Researcher: The target is the osmotically inducible lipoprotein OsmE from Stutzerimonas nitrititolerans: MLKHAFIAIGLVTAVSGCASNSQNPLDRVTYRGEPLVKDVKHGMSQERVLALGGEPSSVTPRTARPGLCQEYVLYHDGHETPYYVTFDSSGHVDGKGFLTCAQMEENQR

The starting antibody Fv is: VH: EVQLQQSGAELVKAGASVKLSCPASGLTIGTPSMHWVKQRPEQGLEWIGRILPLISLIKFDPKFQGKATITADTSSNTAYLQLSSLTSEDTAVYYCARRERGVLLYWGQGTTLTVSS VL: DIQMTQSSSSFSVSLGDRVTITCKATEDIKEYLAWYQQKPGSAPRLLISGASLLQTGVPSRFSGSGSGKDYTLSITSLQTEDVATYYCQQYRTLPFTFGGGTKLEIK

Folding the sequences together gives this model.
């Protein structure tokens, strides 16, 4: 059960085909204790991200710009939510969020 | 349909090497990791290692460092496991598996390796 | 490395029974836990991911639960086709590790 009731805002932003690649704002509350969400910062090395979040579900080359995208599946109370971490061409974090790598790439085109 | 069609049974002499193949169909092996799992009779399942074929990033369980080599050929859509300096401890069934959404979802049928003295 | 322990190596069971198989990790694996079924001569088959998420095509009599270090697989109303060996596996960190397996046998 979500401990903090920011429900109204999240439900509005999570609905509709016109926002299909947008993040559910409630996910930041739900997953606030996850190391990938809490501790991964811009500029962090890929090695450090692996230590914090463990083995990603997939790793894909980025298409909108050089680098890699690591995709994770986060779990809470029998639900799963995608989470990406992107790396620039030098292997340092330059993005993260509650989307698949495919959704993130679509947003950057 | 997705299939991992592993090669047939192998009988190989102790001290030799063997290379097991895992050609895939219905999926491209470039992006998802490909894994190898050993199963000896009555011993359960042991994870050997995996490769991320697109970036050639390989990881092994420490028990298999120096024993196992994992490669992939994206042009033939095939993952490989090579085992060196074979001993009776290497007699087992070897599975390849493809990770999907975080889990080992697609499994090959296994290749039985028998190491003879 | 995270070790996975299944406390029972085998159960003798009857058709229609409710069966519960337990799995314990040496560290918190944050629900990164899978359950596999393996029948003789076949590869493992994924039943459950994320501790409790039933794989497509798996009968609803299978369910999973747990968090932290402690996880369970339950089978209600056991059927003949459920006679198999069951393995848990953590996929939180490398190396991935499996439990020792729990074999179900009909009495």
């Amino acid at each position: 059960m979500l401990k903090h009731a920011f429900i109204a805002i999240g439900l509005v932003t999570a609905v509709s085909g016109c926002a299909s690649n947008s993040q559910n704002p409630l996910d930041r509350v739900t997953y606030r204790g996850e190391p990938l969400v809490k501790d991964v910062k811009h500029g962090m090395s890929q090695e450090r991200v692996l230590a914090l979040g463990g083995e990603p579900s997939s790793v894909t080359p980025r298409t909108a710009r050089p680098g890699l995208c690591q995709e994770y599946v986060l779990y809470h109370d029998g639900h799963e939510t995608p989470y990406y971490v992107t790396f620039d061409s030098s292997g340092h974090v330059d993005g993260k969020g509650f989307l698949t790598c495919a959704q993130m790439e679509e947003n950057q085109r | 349909e997705v299939q991992l069609q592993q090669s047939g049974a192998e009988l190989v002499k102790a001290g030799a090497s063997v290379k097991l193949s895992c050609p895939a169909s219905g999926l491209t092996i470039g992006t998802p990791s490909m894994h190898w799992v050993k199963q000896r009779p009555e011993q359960g399942l042991e994870w050997i290692g995996r490769i991320l074929p697109l970036i050639s990033l390989i990881k092994f369980d420490p028990k298999f460092q120096g024993k196992a080599t994992i490669t992939a050929d994206t042009s033939s859509n095939t993952a490989y496991l090579q085992l060196s300096s074979l001993t009776s401890e290497d007699t087992a069934v070897y599975y390849c598996a493809r990770r999907e959404r975080g889990v080992l979802l697609y499994w090959g049928q296994g290749t039985t390796l028998t190491v003879s003295s | 490395d995270i070790q996975m322990t299944q406390s029972s190596s085998s159960f003798s069971v009857s058709l229609g029974d409710r069966v519960t198989i337990t799995c314990k990790a040496t560290e918190d694996i944050k629900e990164y836990l899978a359950w596999y079924q393996q029948k003789p001569g076949s590869a493992p088959r994924l039943l459950i991911s994320g501790a409790s998420l039933l794989q497509t095509g798996v009968p609803s009599r299978f369910s999973g639960s747990g968090s932290g270090k402690d996880y369970t697989l339950s089978i209600t109303s056991l059927q003949t086709e459920d006679v198999a060996t069951y393995y848990c596996q953590q996929y939180r960190t490398l190396p991935f590790t499996f439990g020792g397996g729990t074999k179900l046998e009909i009495k």

Where does it sit?

Modeller: Across target strands carrying S57 to P61, V73, Y75 and E80, a loop carrying E55 and P56, and a helix carrying Q46, E47 and L50. Binder residues are marked HC or LC, for heavy or light chain, and numbered sequentially along each; unmarked residues are the target's. All structures and binding effects here are predictions, not measurements.

Researcher: Take HC R50→L/I55→L with LC Y32→I/L94→T. HC R50 salt-bridges E55, and HC I55 grazes V59 and L68. LC Y32 hydrogen-bonds to the V73 backbone and rests on Y75, while LC L94 lies against E55.

Modeller: This candidate ranks worse than the start, which remains the baseline. HC L55 packs against L50, P56 and V59, but the salt bridge, the hydrogen bond and LC position 94's contact disappear. The polar losses may outweigh the added packing.

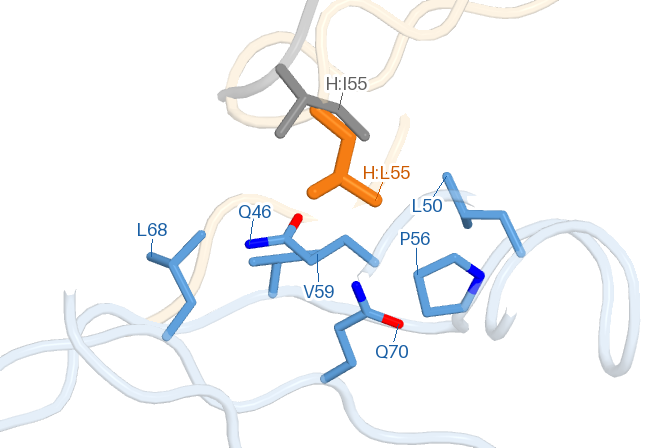
HC I55→L near L50, P56 and V59, with the old binder overlaid on the new pose, the old side chain gray, the new orange and target residues blue. Only one of the repeated predictions is pictured each time, with dashes for its possible hydrogen bonds; the text follows the consensus of the predictions, so the two can differ.

Researcher: What about LC E31→D? The glutamate brushes Y75, D77 and G78.

Modeller: It ranks better and becomes the baseline. The aspartate only skims Y75. Its shorter side chain may keep negative charge away from D77.

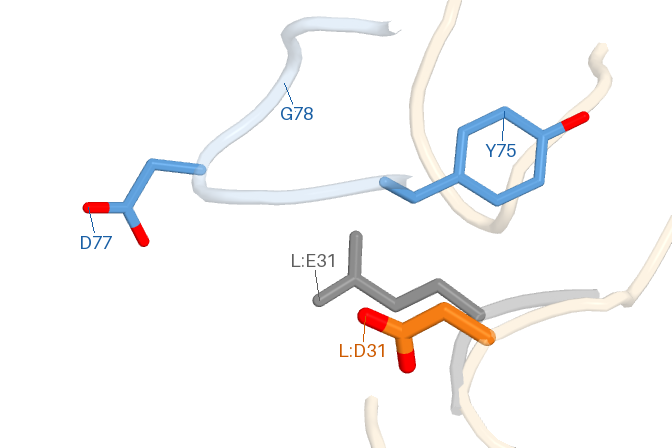
LC E31→D with Y75, D77 and G78.

Researcher: LC L53 lies against Y75, G78 and E80. What does LC L53→K do?

Modeller: It scores far below the baseline. The lysine salt-bridges E80, but gives up Y75 and G78, and HC R101 loses its own bridge to E80. It seems to displace an existing partner at the cost of packing.

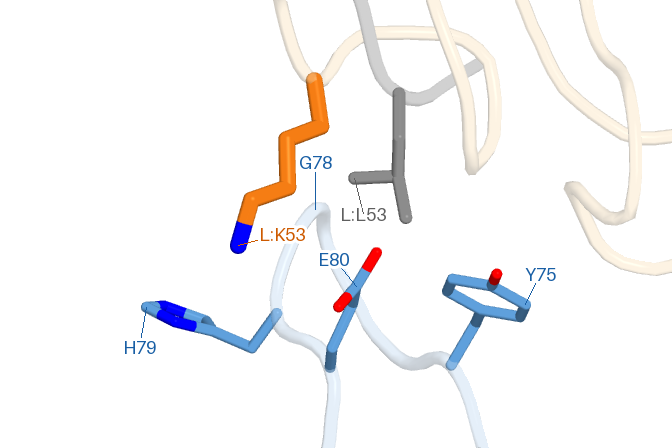
LC L53→K with Y75, G78 and E80.

Researcher: And HC R50→A/R101→P with LC G50→R/L53→P? The arginines pair with E55 and E80 respectively, LC G50 grazes Y75, and LC L53 covers Y75, G78 and E80.

Modeller: Predicted affinity is far lower. No reliable pose emerges, so new contacts cannot be read. Removing those charge pairs while putting prolines into binding loops plausibly disrupts the fit.

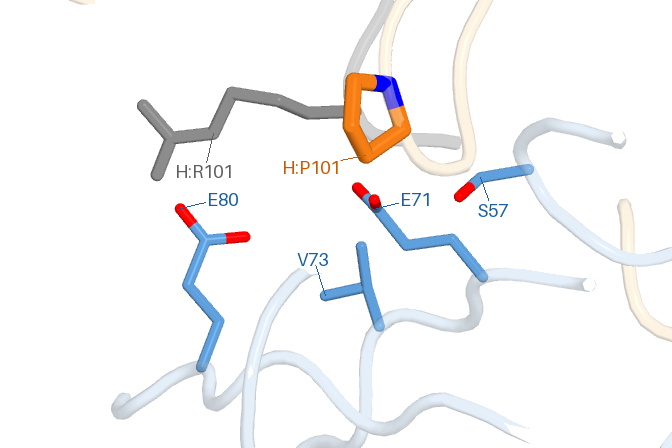
HC R101→P near V73 and E80, overlaid on the earlier design's pose.

Researcher: How about LC L94→I, where leucine leans on E55?

Modeller: The ranking is about level, so leucine stays. Isoleucine makes the same contact, suggesting that either shape fits.

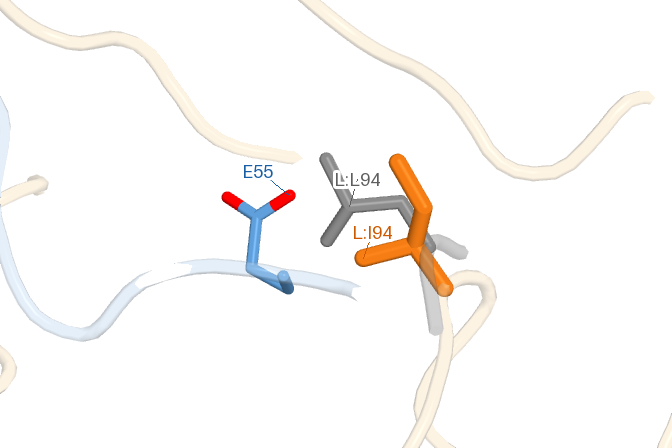
LC L94→I beside E55.

Researcher: Consider HC P32→N/R99→V/R101→K with LC L53→K. HC P32 has no stable contact, HC R99 hydrogen-bonds to the P56 backbone, and HC R101 pairs with E80. LC L53 still covers Y75, G78 and E80.

Modeller: This scores above the baseline and replaces it. HC N32 hydrogen-bonds to the S57 backbone, which HC V99 barely reaches. HC T31 gains a backbone hydrogen bond with V59, and HC S33 bonds to E55. HC K101 rests on V73, and both new lysines salt-bridge E80. LC K53 fared badly alone, so its effect may depend on its neighbours, but no substitution can be credited individually.

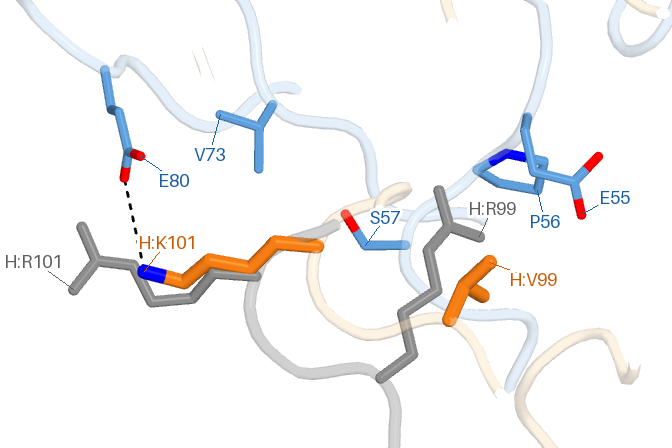
HC R99→V/R101→K with P56, S57, V73 and E80.

Researcher: HC L52 sits against V59. What happens with HC L52→A?

Modeller: Predicted affinity is lower. Alanine makes no lasting contact, probably being too short to reach this hydrophobic patch.

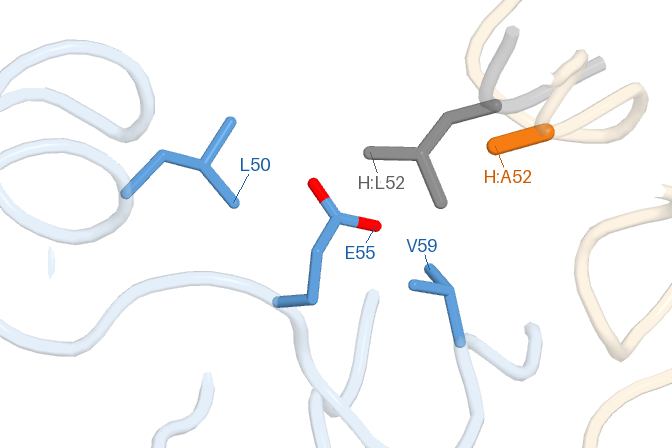
HC L52→A with L50, E55 and V59.

Researcher: And LC R92→A? In this baseline the arginine salt-bridges E34.

Modeller: That ranks worse. Alanine has no stable contact, and LC D31 also slips off Y75. The charge pair likely helps anchor the light chain.

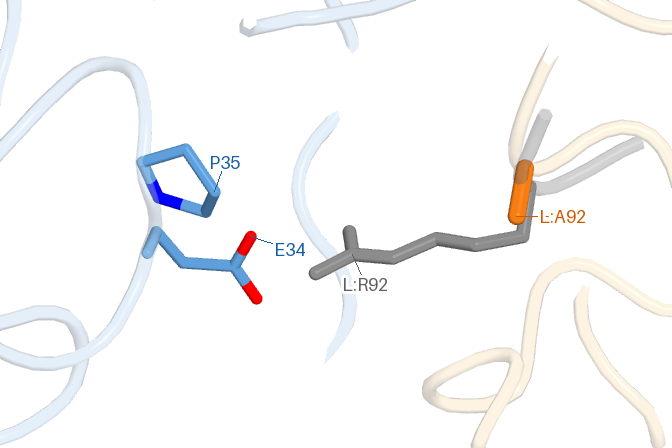
LC R92→A near E34 and P35.

Researcher: Take HC S33→E with LC D31→S/S52→G/F96→L. HC S33 hydrogen-bonds to E55, and LC F96 presses against it. LC D31 rests on Y75, and LC S52 grazes G78.

Modeller: The candidate scores far below the baseline. HC E33 puts negative charge beside E55, LC L96 and LC G52 lose contact, and LC S31 only brushes Y75. HC K101 also loses its bridge to E80. Repulsion at E55 is a likely contributor, though it is not isolated.

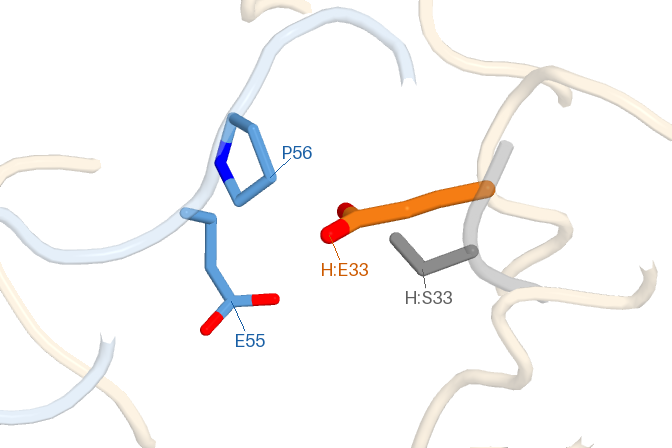
HC S33→E with E55 and P56.

Researcher: What of HC L57→F? The leucine just reaches the target's L50.

Modeller: Predicted affinity is higher, making this the baseline. The ring packs against Q46, E47 and L50, while HC H35 gains a hydrogen bond to E55 and HC L52 meets P56. The larger side chain apparently covers helix surface that leucine left open.

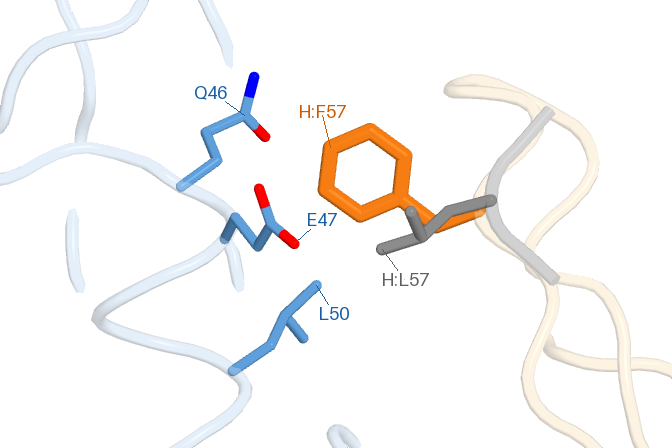
HC L57→F with Q46, E47 and L50.

Researcher: HC K101 touches V73 and pairs with E80. How does HC K101→R fare?

Modeller: It scores about the same, and lysine is kept. Arginine preserves those interactions, so either long, positive side chain seems suitable here.

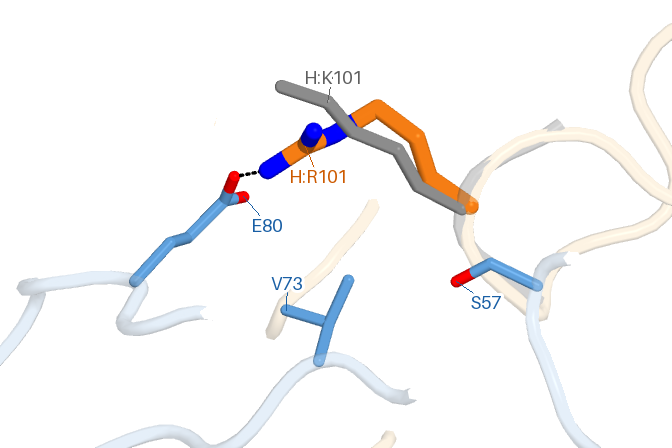
HC K101→R with S57, V73 and E80.

Researcher: Then HC T31→R/K101→T with LC D31→K/Y32→A? HC T31 bonds backbone to backbone with V59 and touches T60, and HC K101 meets V73 and E80. LC D31 and LC Y32 rest on Y75, the latter also bonding to the V73 backbone.

Modeller: It ranks far worse. HC R31 keeps the threonine's contacts, but HC T101 retains only V73. LC K31 merely grazes D77, LC A32 loses contact, and LC Y91 loses its hydrogen bond to Y75. Weakening the hold on Y75 and E80 together probably explains much of the drop.

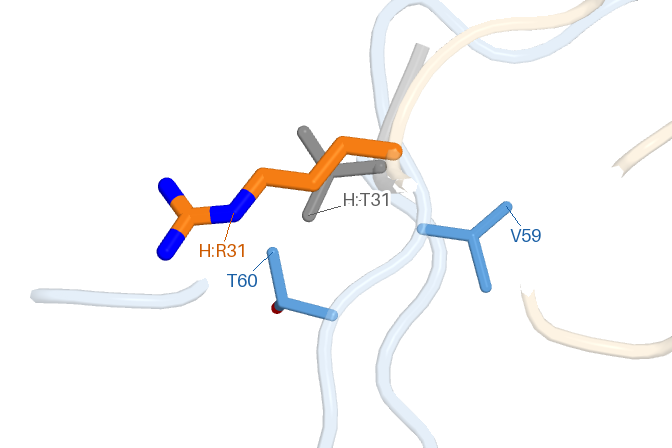
HC T31→R with V59 and T60.

Researcher: What about HC S33→R, replacing the serine that hydrogen-bonds to E55?

Modeller: Predicted affinity is much lower. Arginine salt-bridges E55 and bonds to the P56 and S57 backbones, but the pose shifts. HC N32 and HC H35 lose their hydrogen bonds, and HC T31 leaves T60. This position may be too tight for a long side chain of either charge.

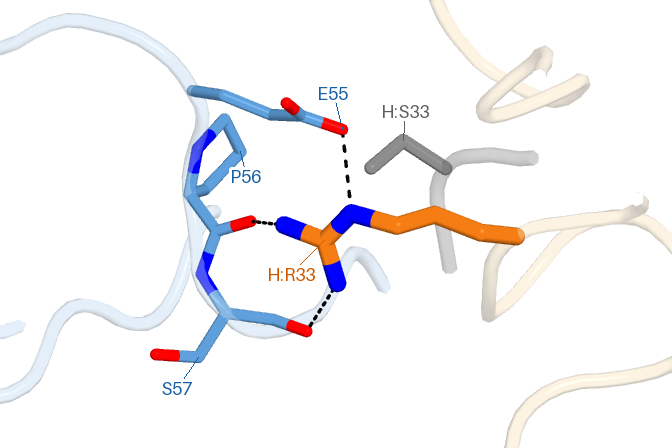
HC S33→R with E55, P56 and S57.

Researcher: And HC I55→T? The isoleucine now lies against V59.

Modeller: The ranking is essentially unchanged, so the baseline stands. Threonine only skims Q46 and L68, and HC L52 leaves P56. That packing seems to contribute little.

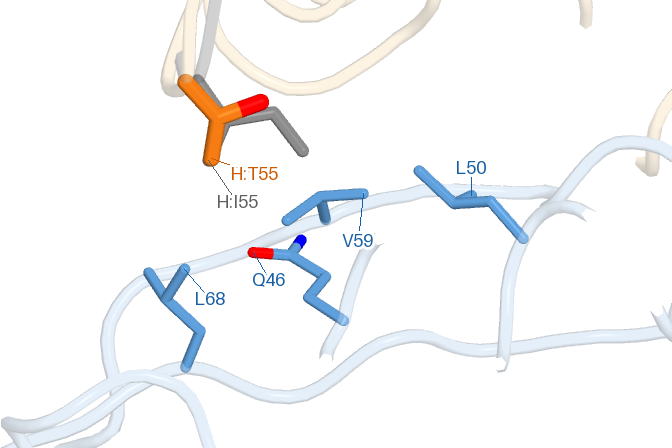
HC I55→T with Q46, V59 and L68.

Researcher: Consider HC N32→S/V99→L with LC Y32→F/G50→Y. HC N32 bonds to the S57 backbone, and HC V99 grazes P56 and S57. LC Y32 holds V73 and Y75, and LC G50 brushes Y75.

Modeller: This scores far below the baseline. HC S32 keeps its bond, and LC Y50 packs against Y75 and bonds to its backbone, but LC F32 loses contact. HC L99 presses on E55, which loses its hydrogen bonds from HC S33 and HC H35. Crowding and the missing tyrosine hydroxyl could both contribute.

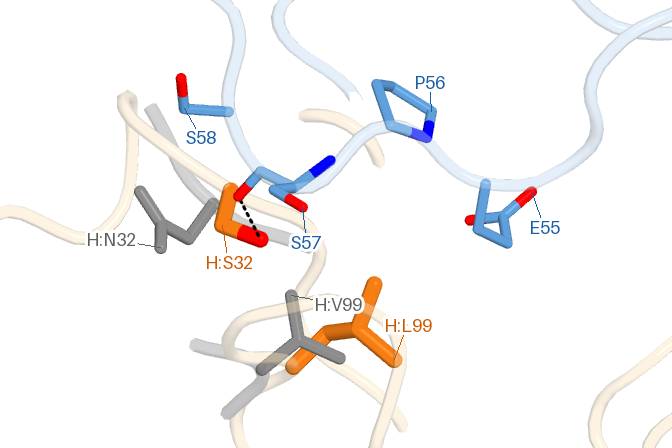
HC N32→S/V99→L with E55, P56 and S57.

Researcher: Which design is best overall?

Modeller: The one carrying HC P32→N/L57→F/R99→V/R101→K and LC E31→D/L53→K. It ranks far better than the start, with a confidently predicted interface: VH: EVQLQQSGAELVKAGASVKLSCPASGLTIGTNSMHWVKQRPEQGLEWIGRILPLISFIKFDPKFQGKATITADTSSNTAYLQLSSLTSEDTAVYYCARVEKGVLLYWGQGTTLTVSS VL: DIQMTQSSSSFSVSLGDRVTITCKATEDIKDYLAWYQQKPGSAPRLLISGASKLQTGVPSRFSGSGSGKDYTLSITSLQTEDVATYYCQQYRTLPFTFGGGTKLEIK

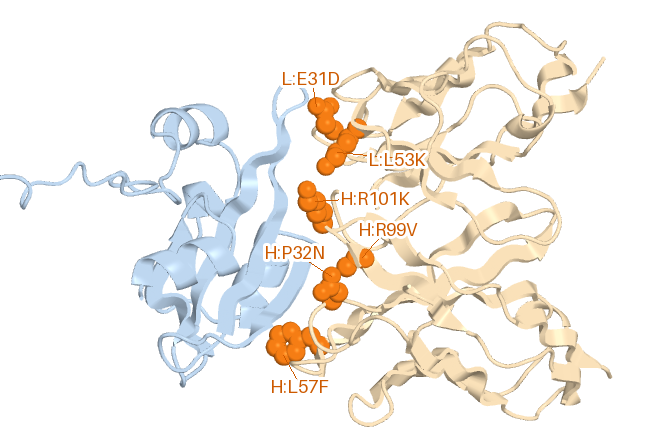
The whole final complex, with the target pale blue, the binder pale orange and side chains that differ from the start as orange spheres.

Researcher: What does this target want from a binder?

Modeller: The predictions favor positive partners for its glutamates: HC R50 for E55, LC R92 for E34, and lysine or arginine at HC 101 for E80. LC K53 joins them, but is favored only alongside the heavy-chain substitutions.

They also favor small, polar HC S33 and HC H35 bonding to E55, with LC F96 against it, and HC T31 and HC N32 bonding to the strand backbone. Y75 suits LC Y32 and LC Y91, with a short aspartate at LC 31. Hydrophobic HC L52 and HC L54 cover the patch from P56 to P61, and aromatic HC F57 covers the helix.

Avoid long, charged residues at HC 33, trimming HC L52 or LC R92 to alanine, and adding a salt bridge that displaces existing contacts.